# Mutations at the interface of a minibinder with a GNAT acetyltransferase

The target was a GNAT-family acetyltransferase from Actinomyces urogenitalis. Its binding site spanned helices, strands and loops, with an acidic surface beside a patch of aromatic and proline residues.

Target sequence: MQLTMSLRREEVPRVKDALTTLRHLSRQDVAAAGSLYFRSYPLGTVADEDEAIADVLAALDGEYGEYRPDLNLVCDGVDGIVGCIMGVDSPPWPDVSDQVFIIDLFVDPRHRGQGIGRELLSAFITNTPEGRAIGLRVDSDNHPAIALYESVGFRSVASSR

Starting binder, 94 residues: DRRRRRFRELRDDLIRFLRWLFDYYNINRYDYLGWYREGDYVIFVFRGGRRHRFKTHILRRFLRFYGISLDDFLDFLDDDELFNELMDELFRRQ

Predicted structure:
């Protein structure tokens, strides 16, 4: 079961970024970000690494909503990208087409528990223009992710019954 | 069986997905005839020889928004009984 969660940008104060390694996801990063995506999700989420790379590129090409650089961030570690958040403006799906939308948030399994996901999410929220809503969809069984989203101010949408 | 149970769980979301997909691409759902897979594409076939091609990763992303895996989706479309049930529901007016 998919749960829709939402946050109004003005309800969260601007937070200075504590991680100095956050930067925009660029087209030069697509292969690395796609590889991280493939490694960060259960087997079967994508067919293979090439499909994960194609999916990241499709997001940057606007296939899932309007691309905005400030909504696509990576966290650099010693050995490359260790975390990524990807978002779009005005996604094509009903009921969320007027929102800024998080399409993925993934962290290298070997670097989890270090606050990388929270830092990426906080930066995404900070970069979202005032007056906009931020949306996402998450499996109702993904309790750790839901807890993270709630901790930064996301709430379940009442009409998502 | 497992496939039938899974279909019952996802049925409403499958219908929402297909209605959205056909509306978004301005496809008349009453012309729909079937689908086939060719390499990295799923192709929807319509009356008059019309086709809409989707790369599997794009289709998978769109299905994910509705909580549907591509594998489950393809399994349902390959089952004649489930396919007919889905098409009967898809063609009903609300």
């Amino acid at each position: 079961m998919q749960l829709t969660m939402s946050l109004r940008r003005e309800e969260v104060p601007r937070v200075k970024d504590a991680l100095t390694t956050l930067r925009h996801l660029s087209r030069q990063d697509v292969a690395a970000a796609g590889s991280l995506y493939f490694r960060s999700y259960p087997l079967g989420t994508v067919a293979d690494e090439d499909e994960a790379i194609a999916d990241v590129l499709a997001a940057l090409d606007g296939e899932y909503g309007e691309y905005r650089p400030d909504l696509n961030l990576v966290c650099d570690g010693v050995d490359g990208i260790v975390g990524c958040i990807m978002g779009v403006d005005s996604p094509p799906w009903p009921d969320v087409s007027d929102q800024v939308f998080i399409i993925d948030l993934f962290v290298d399994p070997r670097h989890r528990g270090q606050g990388i996901g929270r830092e990426l999410l906080s930066a995404f929220i900070t970069n979202t223009p005032e007056g906009r809503a931020i949306g996402l969809r998450v499996d109702s069984d993904n309790h750790p992710a839901i807890a993270l989203y709630e901790s930064v101010g996301f709430r379940s949408v009442a009409s998502s019954r | 069986d497992r496939r039938r149970r899974r279909f019952r769980e996802l049925r409403d979301d499958l219908i929402r997905f297909l209605r959205w997909l056909f509306d978004y691409y301005n496809i008349n759902r009453y012309d729909y005839l079937g689908w086939y897979r060719e390499g990295d594409y799923v192709i929807f076939v319509f009356r008059g020889g019309r086709r809409h091609r989707f790369k599997t990763h794009i289709l998978r992303r769109f299905l994910r928004f509705y909580g549907i895996s591509l594998d489950d989706f393809l399994d349902f479309l390959d089952d004649d009984e489930l396919f007919n049930e889905l098409m009967d529901e898809l063609f009903r007016r609300q």

The binder's second helix ran from target E51, D55 and D104 to target W93 and F101, while its first helix met the target loop at P92 to P94. All structures and binding effects described here were computed, and however plausible, none was measured. Each round mutated the parent, meaning the best design up to that point.

## Round 1

Mutating H to Y at position 57 and F to N at position 65 weakened predicted binding, and the parent was kept. Binder Y57 touched the same residues as the histidine. N65 added a hydrogen bond to target R137 but lost packing on target V96 and F101, suggesting that a small amide replaced the ring poorly.

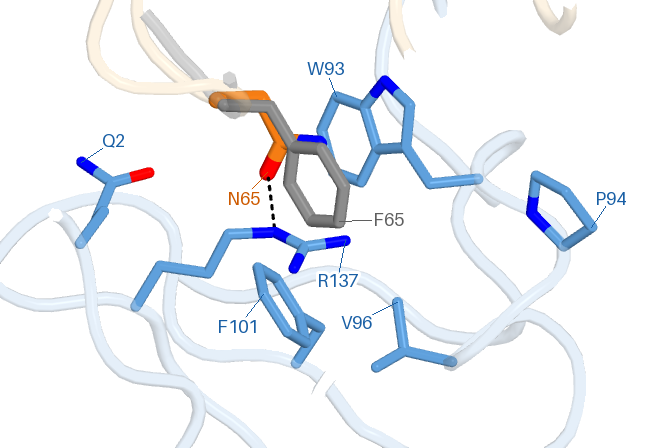
F to N at position 65 near target W93, V96, F101 and R137, with the old side chain gray, the new one orange and target residues blue. In every panel, a dashed line is a polar contact in that particular model; the description keeps to bonds found in a majority of the models.

## Round 2

With T to V at position 56 and H to A at position 57, predicted affinity rose, and both mutations were carried forward. Binder position 56 still only grazed target E51, and A57 kept the packing on target E51, A54 and D55. Binder I58 now reached target A58, and binder R61 hydrogen-bonded to target Y37. The small, helix-favoring alanine may have let the helix settle closer, although valine could also have contributed.

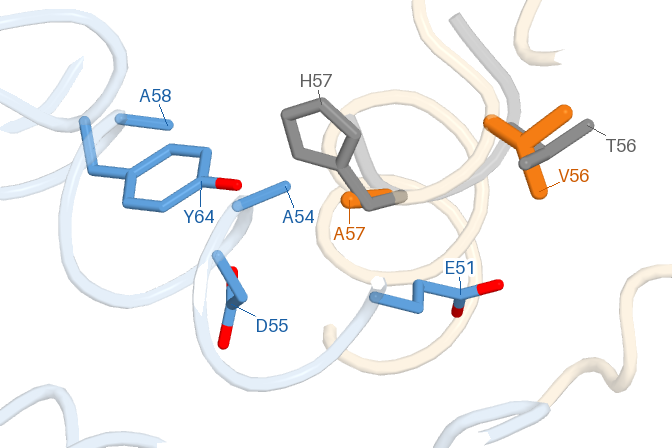
H to A at position 57 and T to V at position 56, beside target E51, A54 and D55.

## Round 3

Y to L at position 24 and R to W at position 60 made predicted binding much weaker and were discarded. The variant could not be placed reliably. In the parent, Y24 rested on target P92 and R60 formed a salt bridge with target E51, a pairing unavailable to neutral tryptophan.

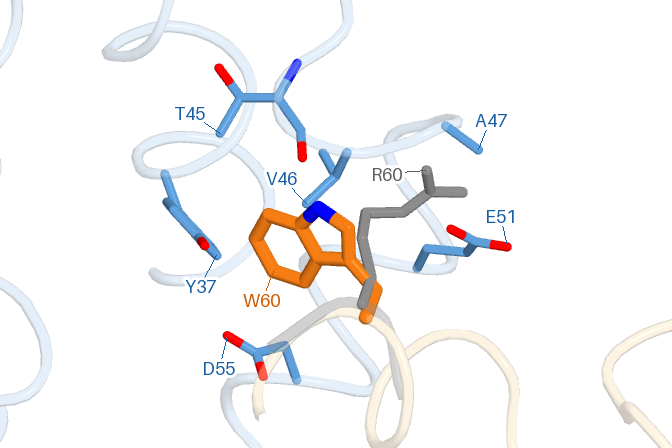
R to W at position 60, near target V46, E51 and D55.

## Round 4

After W to M at position 20 and R to Q at position 60, predicted affinity fell sharply, so the parent stood. Binder M20 still touched target W93 and P94, but both it and binder Y24 lost contact with target P92. Binder Q60 only brushed target E51, without a salt bridge. Either helix could have accounted for the decline.

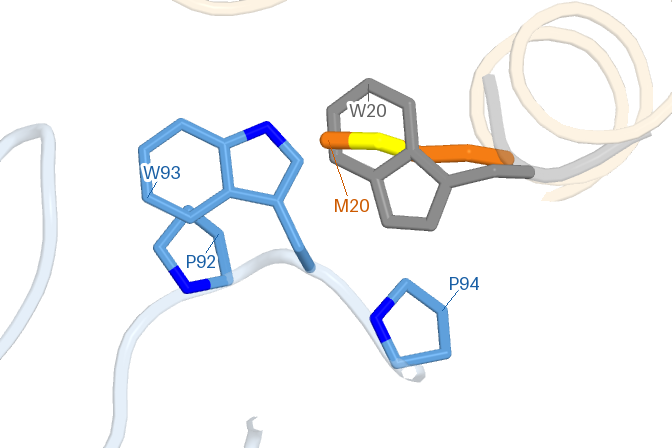
W to M at position 20, against target P92, W93 and P94.

## Round 5

R to S at position 61 with F to D at position 65 gave far weaker predicted binding, and neither was kept. No dependable pose emerged. Serine could not reproduce the salt bridges from binder R61 to target D55 and D104, and aspartate was probably ill suited to the nonpolar surface of target W93, V96 and F101.

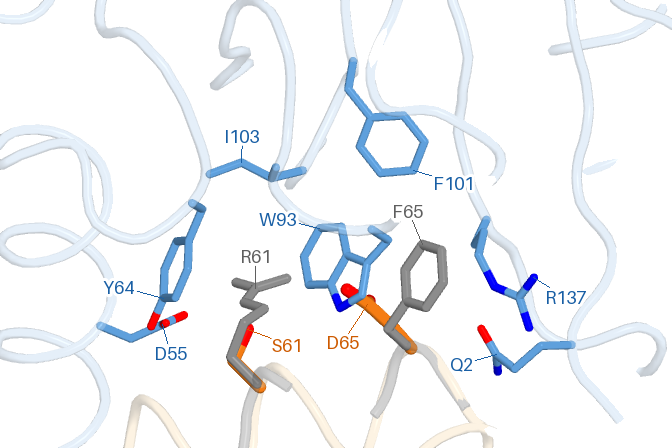
F to D at position 65 and R to S at position 61, overlaid on the parent's pose near target D55, W93 and F101.

## Round 6

When R to Q at position 60 was paired with F to Y at position 62, predicted affinity dropped steeply. The parent was retained, and the variant's placement was uncertain. Glutamine removed the charge facing target E51, while the added hydroxyl may have fitted poorly where binder F62 had lain against target Y64 and W93.

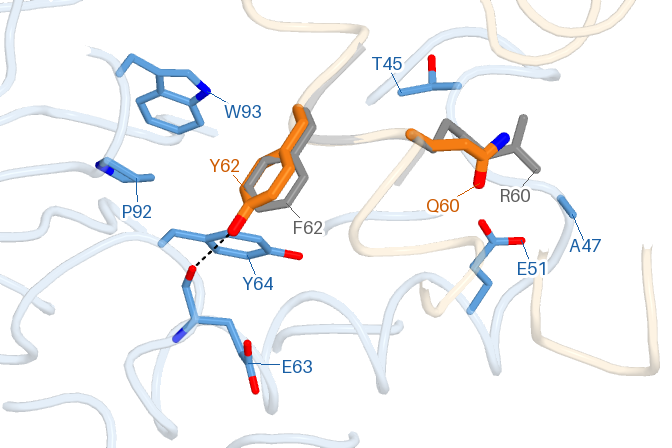
F to Y at position 62 and R to Q at position 60, with target E51, Y64 and W93.

## Round 7

R to D at position 16 and W to F at position 20 strengthened predicted binding, giving a new parent. Binder R16 had lain against target R161, whereas D16 made no lasting contact. Binder F20 stayed on target P92 and W93 but gave up the P94 contact and the hydrogen bond to the P92 backbone. Relief of repulsion between the arginines was a plausible cause, though neither mutation was tested alone.

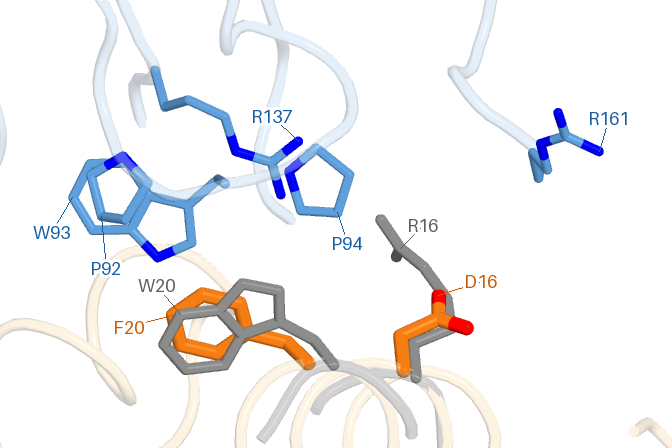
W to F at position 20 and R to D at position 16, with target P92, W93 and R161.

## Round 8

With L to A at position 63 and F to Y at position 65, predicted affinity rose, and the pair entered the parent. Binder position 63 had no stable target contact before or after. Y65 preserved the ring's packing and added a hydrogen bond to target D95, so its hydroxyl appeared to suit the polar edge of this patch. Binder R64 also gained contact with target T45.

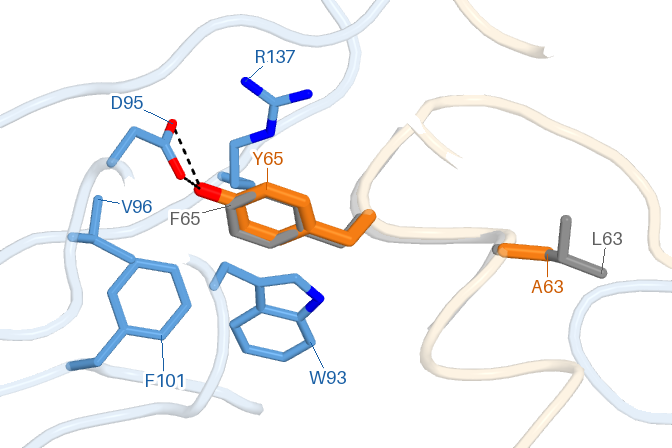
F to Y at position 65 and L to A at position 63, with target W93, D95 and F101.

## Round 9

N to D at position 28 and I to R at position 58 lowered predicted affinity and were set aside. Binder loop position 28 made no steady contact in either form. R58 kept target Y64 but lost target A58 and E63, and binder A57 lost target A54. Compact nonpolar packing seemed to serve better here than a long cation, despite the nearby acid.

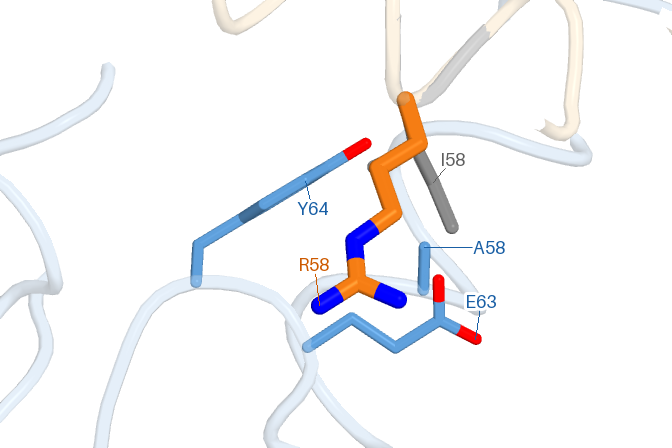
I to R at position 58, facing target A58, E63 and Y64.

## Round 10

Following I to Y at position 58 and R to D at position 61, predicted binding was much weaker, leaving the parent in place. The variant had no well-defined pose. Aspartate would probably be repelled by target D55 and D104, and tyrosine may have crowded the space that isoleucine had filled.

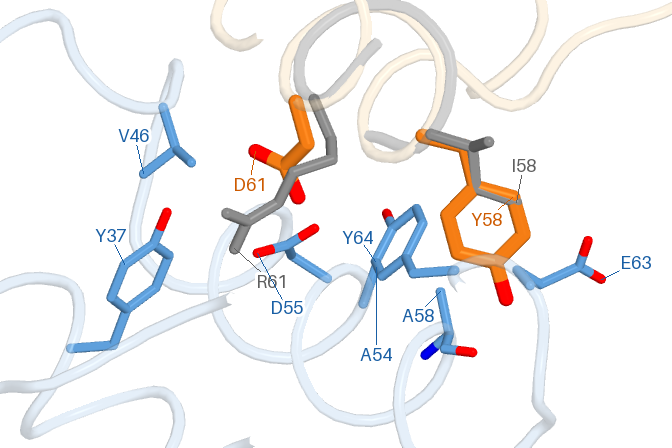
I to Y at position 58 and R to D at position 61, superimposed on the parent's pose near target D55, A58 and Y64.

## Round 11

Y to Q at position 65 and Y to M at position 66 caused a large fall in predicted affinity and were not retained. The binder shifted. Its Q65 lost target D95, V96 and F101, and its M66 left target W93 to graze target R137 and R161. The flexible side chains apparently could not replace the broad faces of the rings.

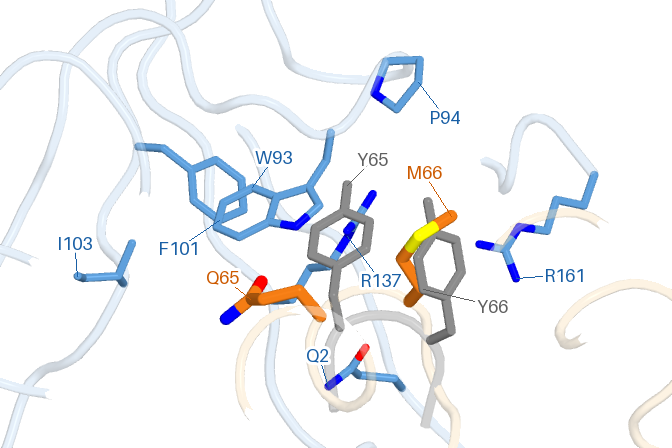
Y to Q at position 65 and Y to M at position 66, near target W93, F101 and R137.

## Round 12

For R to Q at position 60 with R to E at position 64, predicted binding was far weaker, and the parent was kept. No reliable complex was obtained. The arginines had paired with target E51 and D104, respectively, so the mutations likely removed attraction at the first and introduced repulsion at the second.

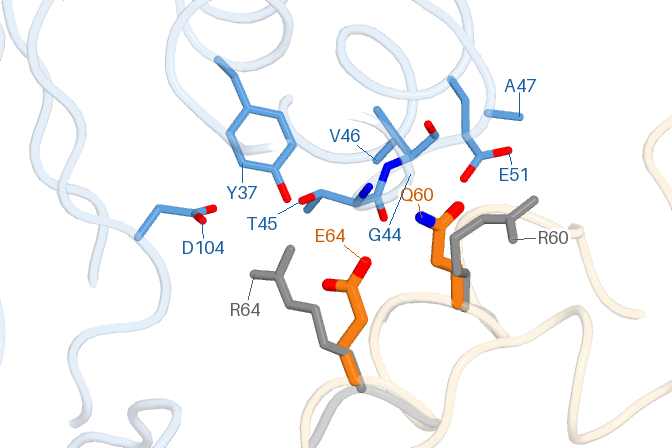
R to E at position 64 and R to Q at position 60, laid onto the parent's pose beside target Y37, E51 and D104.

## Round 13

A to E at position 57 and R to K at position 61 sharply reduced predicted affinity, and both were dropped. The binding mode was unresolved. Lysine preserved the positive charge, whereas glutamate would have sat against target E51 and D55, making repulsion there a reasonable explanation.

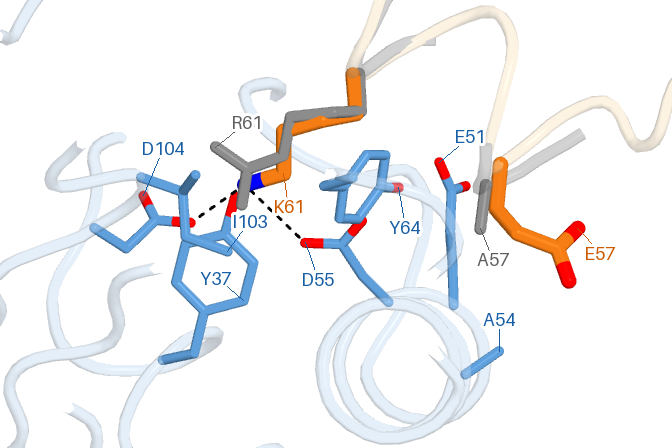
R to K at position 61 and A to E at position 57, with target E51, D55 and D104.

## Round 14

On mutation of R to M at position 60 and Y to W at position 65, predicted affinity fell far below that of the parent, which was retained. Binder M60 touched target V46 instead of pairing with target E51. Binder W65 kept most of the ring's packing but lost target D95. Nonpolar contact apparently did not compensate for the missing polar interactions.

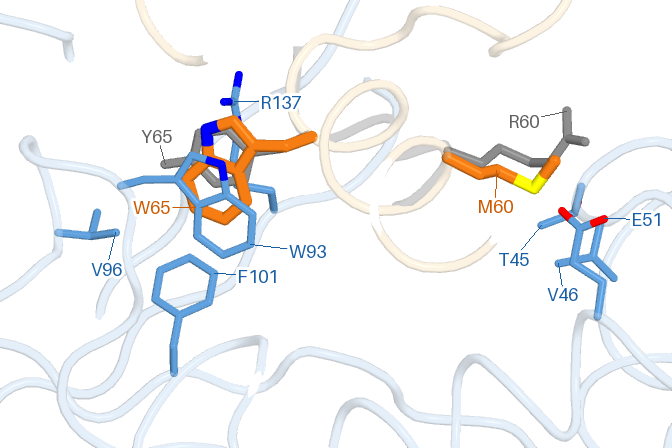
Y to W at position 65 and R to M at position 60, near target V46, E51, W93 and F101.

## Round 15

V to N at position 56 and F to D at position 62 gave weaker predicted binding and were not adopted. Binder position 56 remained marginal. D62 hydrogen-bonded to target W93 but lost the ring's packing on target Y64, P92 and W93, probably a poor exchange. Target W93 also lost contact with binder Y66 and gained it with binder R61.

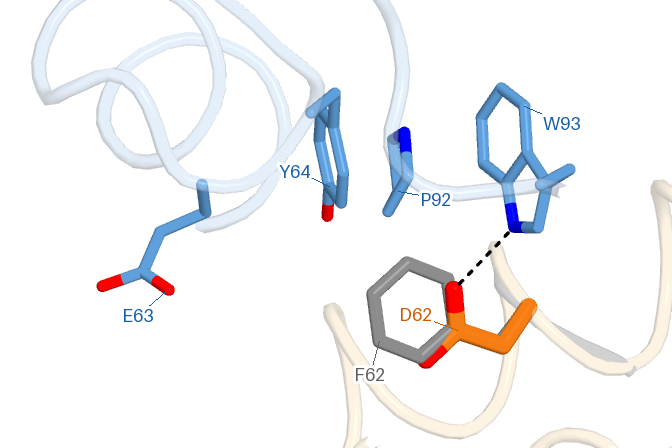
F to D at position 62, among target Y64, P92 and W93.

## Round 16

With V to H at position 56 and R to K at position 60, predicted affinity fell, and the parent stood. Binder H56 hydrogen-bonded to target E51, and K60 kept the salt bridge to that residue but no longer packed against it. Binder A57 and R64 lost target D55 and T45, respectively. Arginine's shape may therefore have mattered alongside its charge.

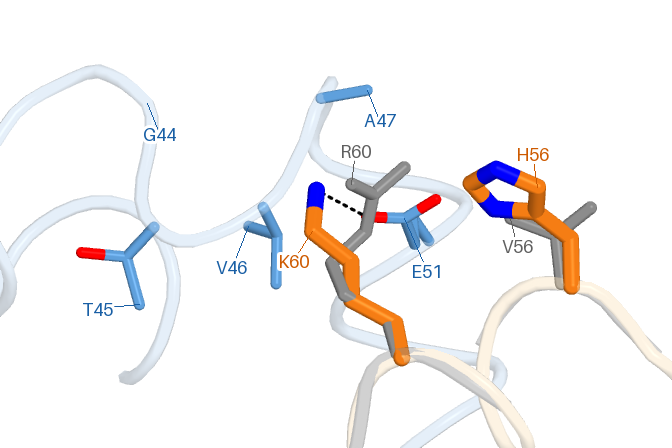
R to K at position 60 and V to H at position 56, near target T45, V46 and E51.

## Round 17

Y to H at position 24 and R to K at position 61 left predicted binding essentially unchanged, so the parent was kept. Binder H24 only skimmed target P92, and binder A57 lost target D55. K61 lacked the hydrogen bond to the backbone of target I103 but preserved the salt bridges to target D55 and D104. Charge thus seemed the main requirement here, which pointed to glutamate as the likelier liability in round 13.

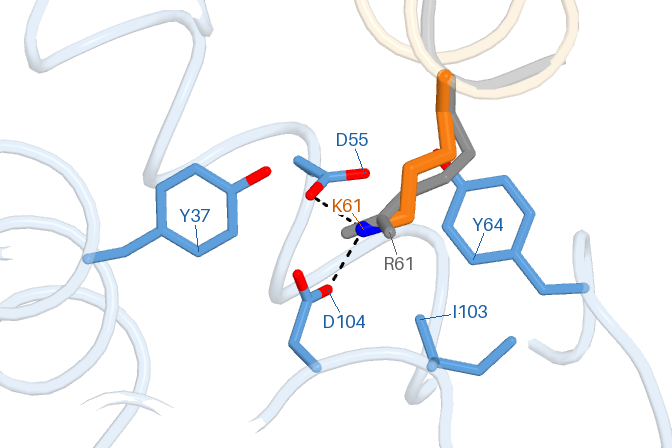
R to K at position 61, with target D55, Y64, I103 and D104.

## Round 18

F to K at position 20 and R to Y at position 60 greatly weakened predicted binding and were discarded. The variant could not be positioned with confidence. Lysine would have brought a charge against target P92 and W93, and tyrosine could not form the salt bridge to target E51.

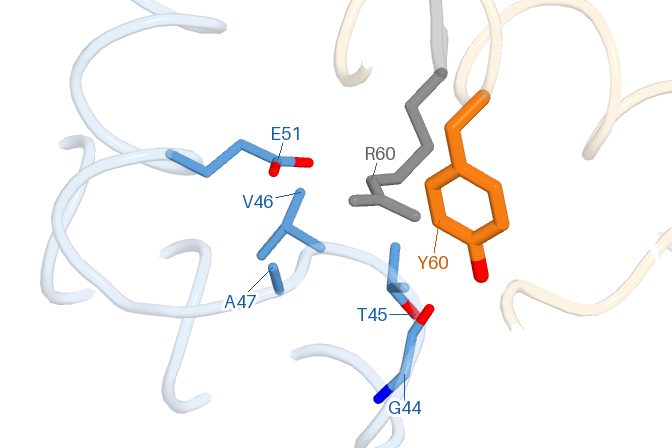
R to Y at position 60, overlaid on the parent's pose near target T45, V46 and E51.

## Final design and target preferences

The best design came from round 8, and its predicted binding was far stronger than that of the starting binder. It carried D16, F20, V56, A57, A63 and Y65, and its interface was modelled with confidence.

Final sequence: DRRRRRFRELRDDLIDFLRFLFDYYNINRYDYLGWYREGDYVIFVFRGGRRHRFKVAILRRFARYYGISLDDFLDFLDDDELFNELMDELFRRQ

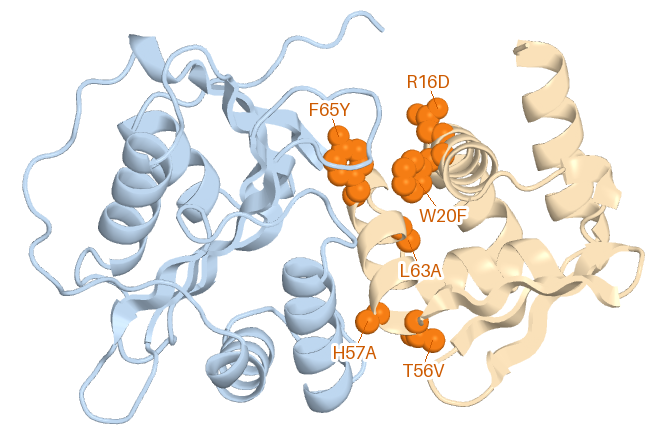
The final complex, with the target pale blue, the binder pale orange and side chains that differ from the start as orange spheres.

Because mutations came in pairs, preferences at single positions remained inferences. Along the acidic surface, the predictions favored a positively charged helix: binder R60 against target E51, arginine or lysine at position 61 against target D55 and D104, and binder R64 against target D104. Beside these, they favored a small alanine at binder position 57 and a nonpolar isoleucine at 58.

Around target P92 and W93, the predictions favored aromatic rings at binder positions 20, 62, 65 and 66, with tyrosine at 65 also reaching target D95. They disfavored removing the helix's positive charges, placing acids at binder positions 57, 61 or 64, replacing those rings with charged or flexible side chains, and keeping a positive charge at binder position 16 next to target R161.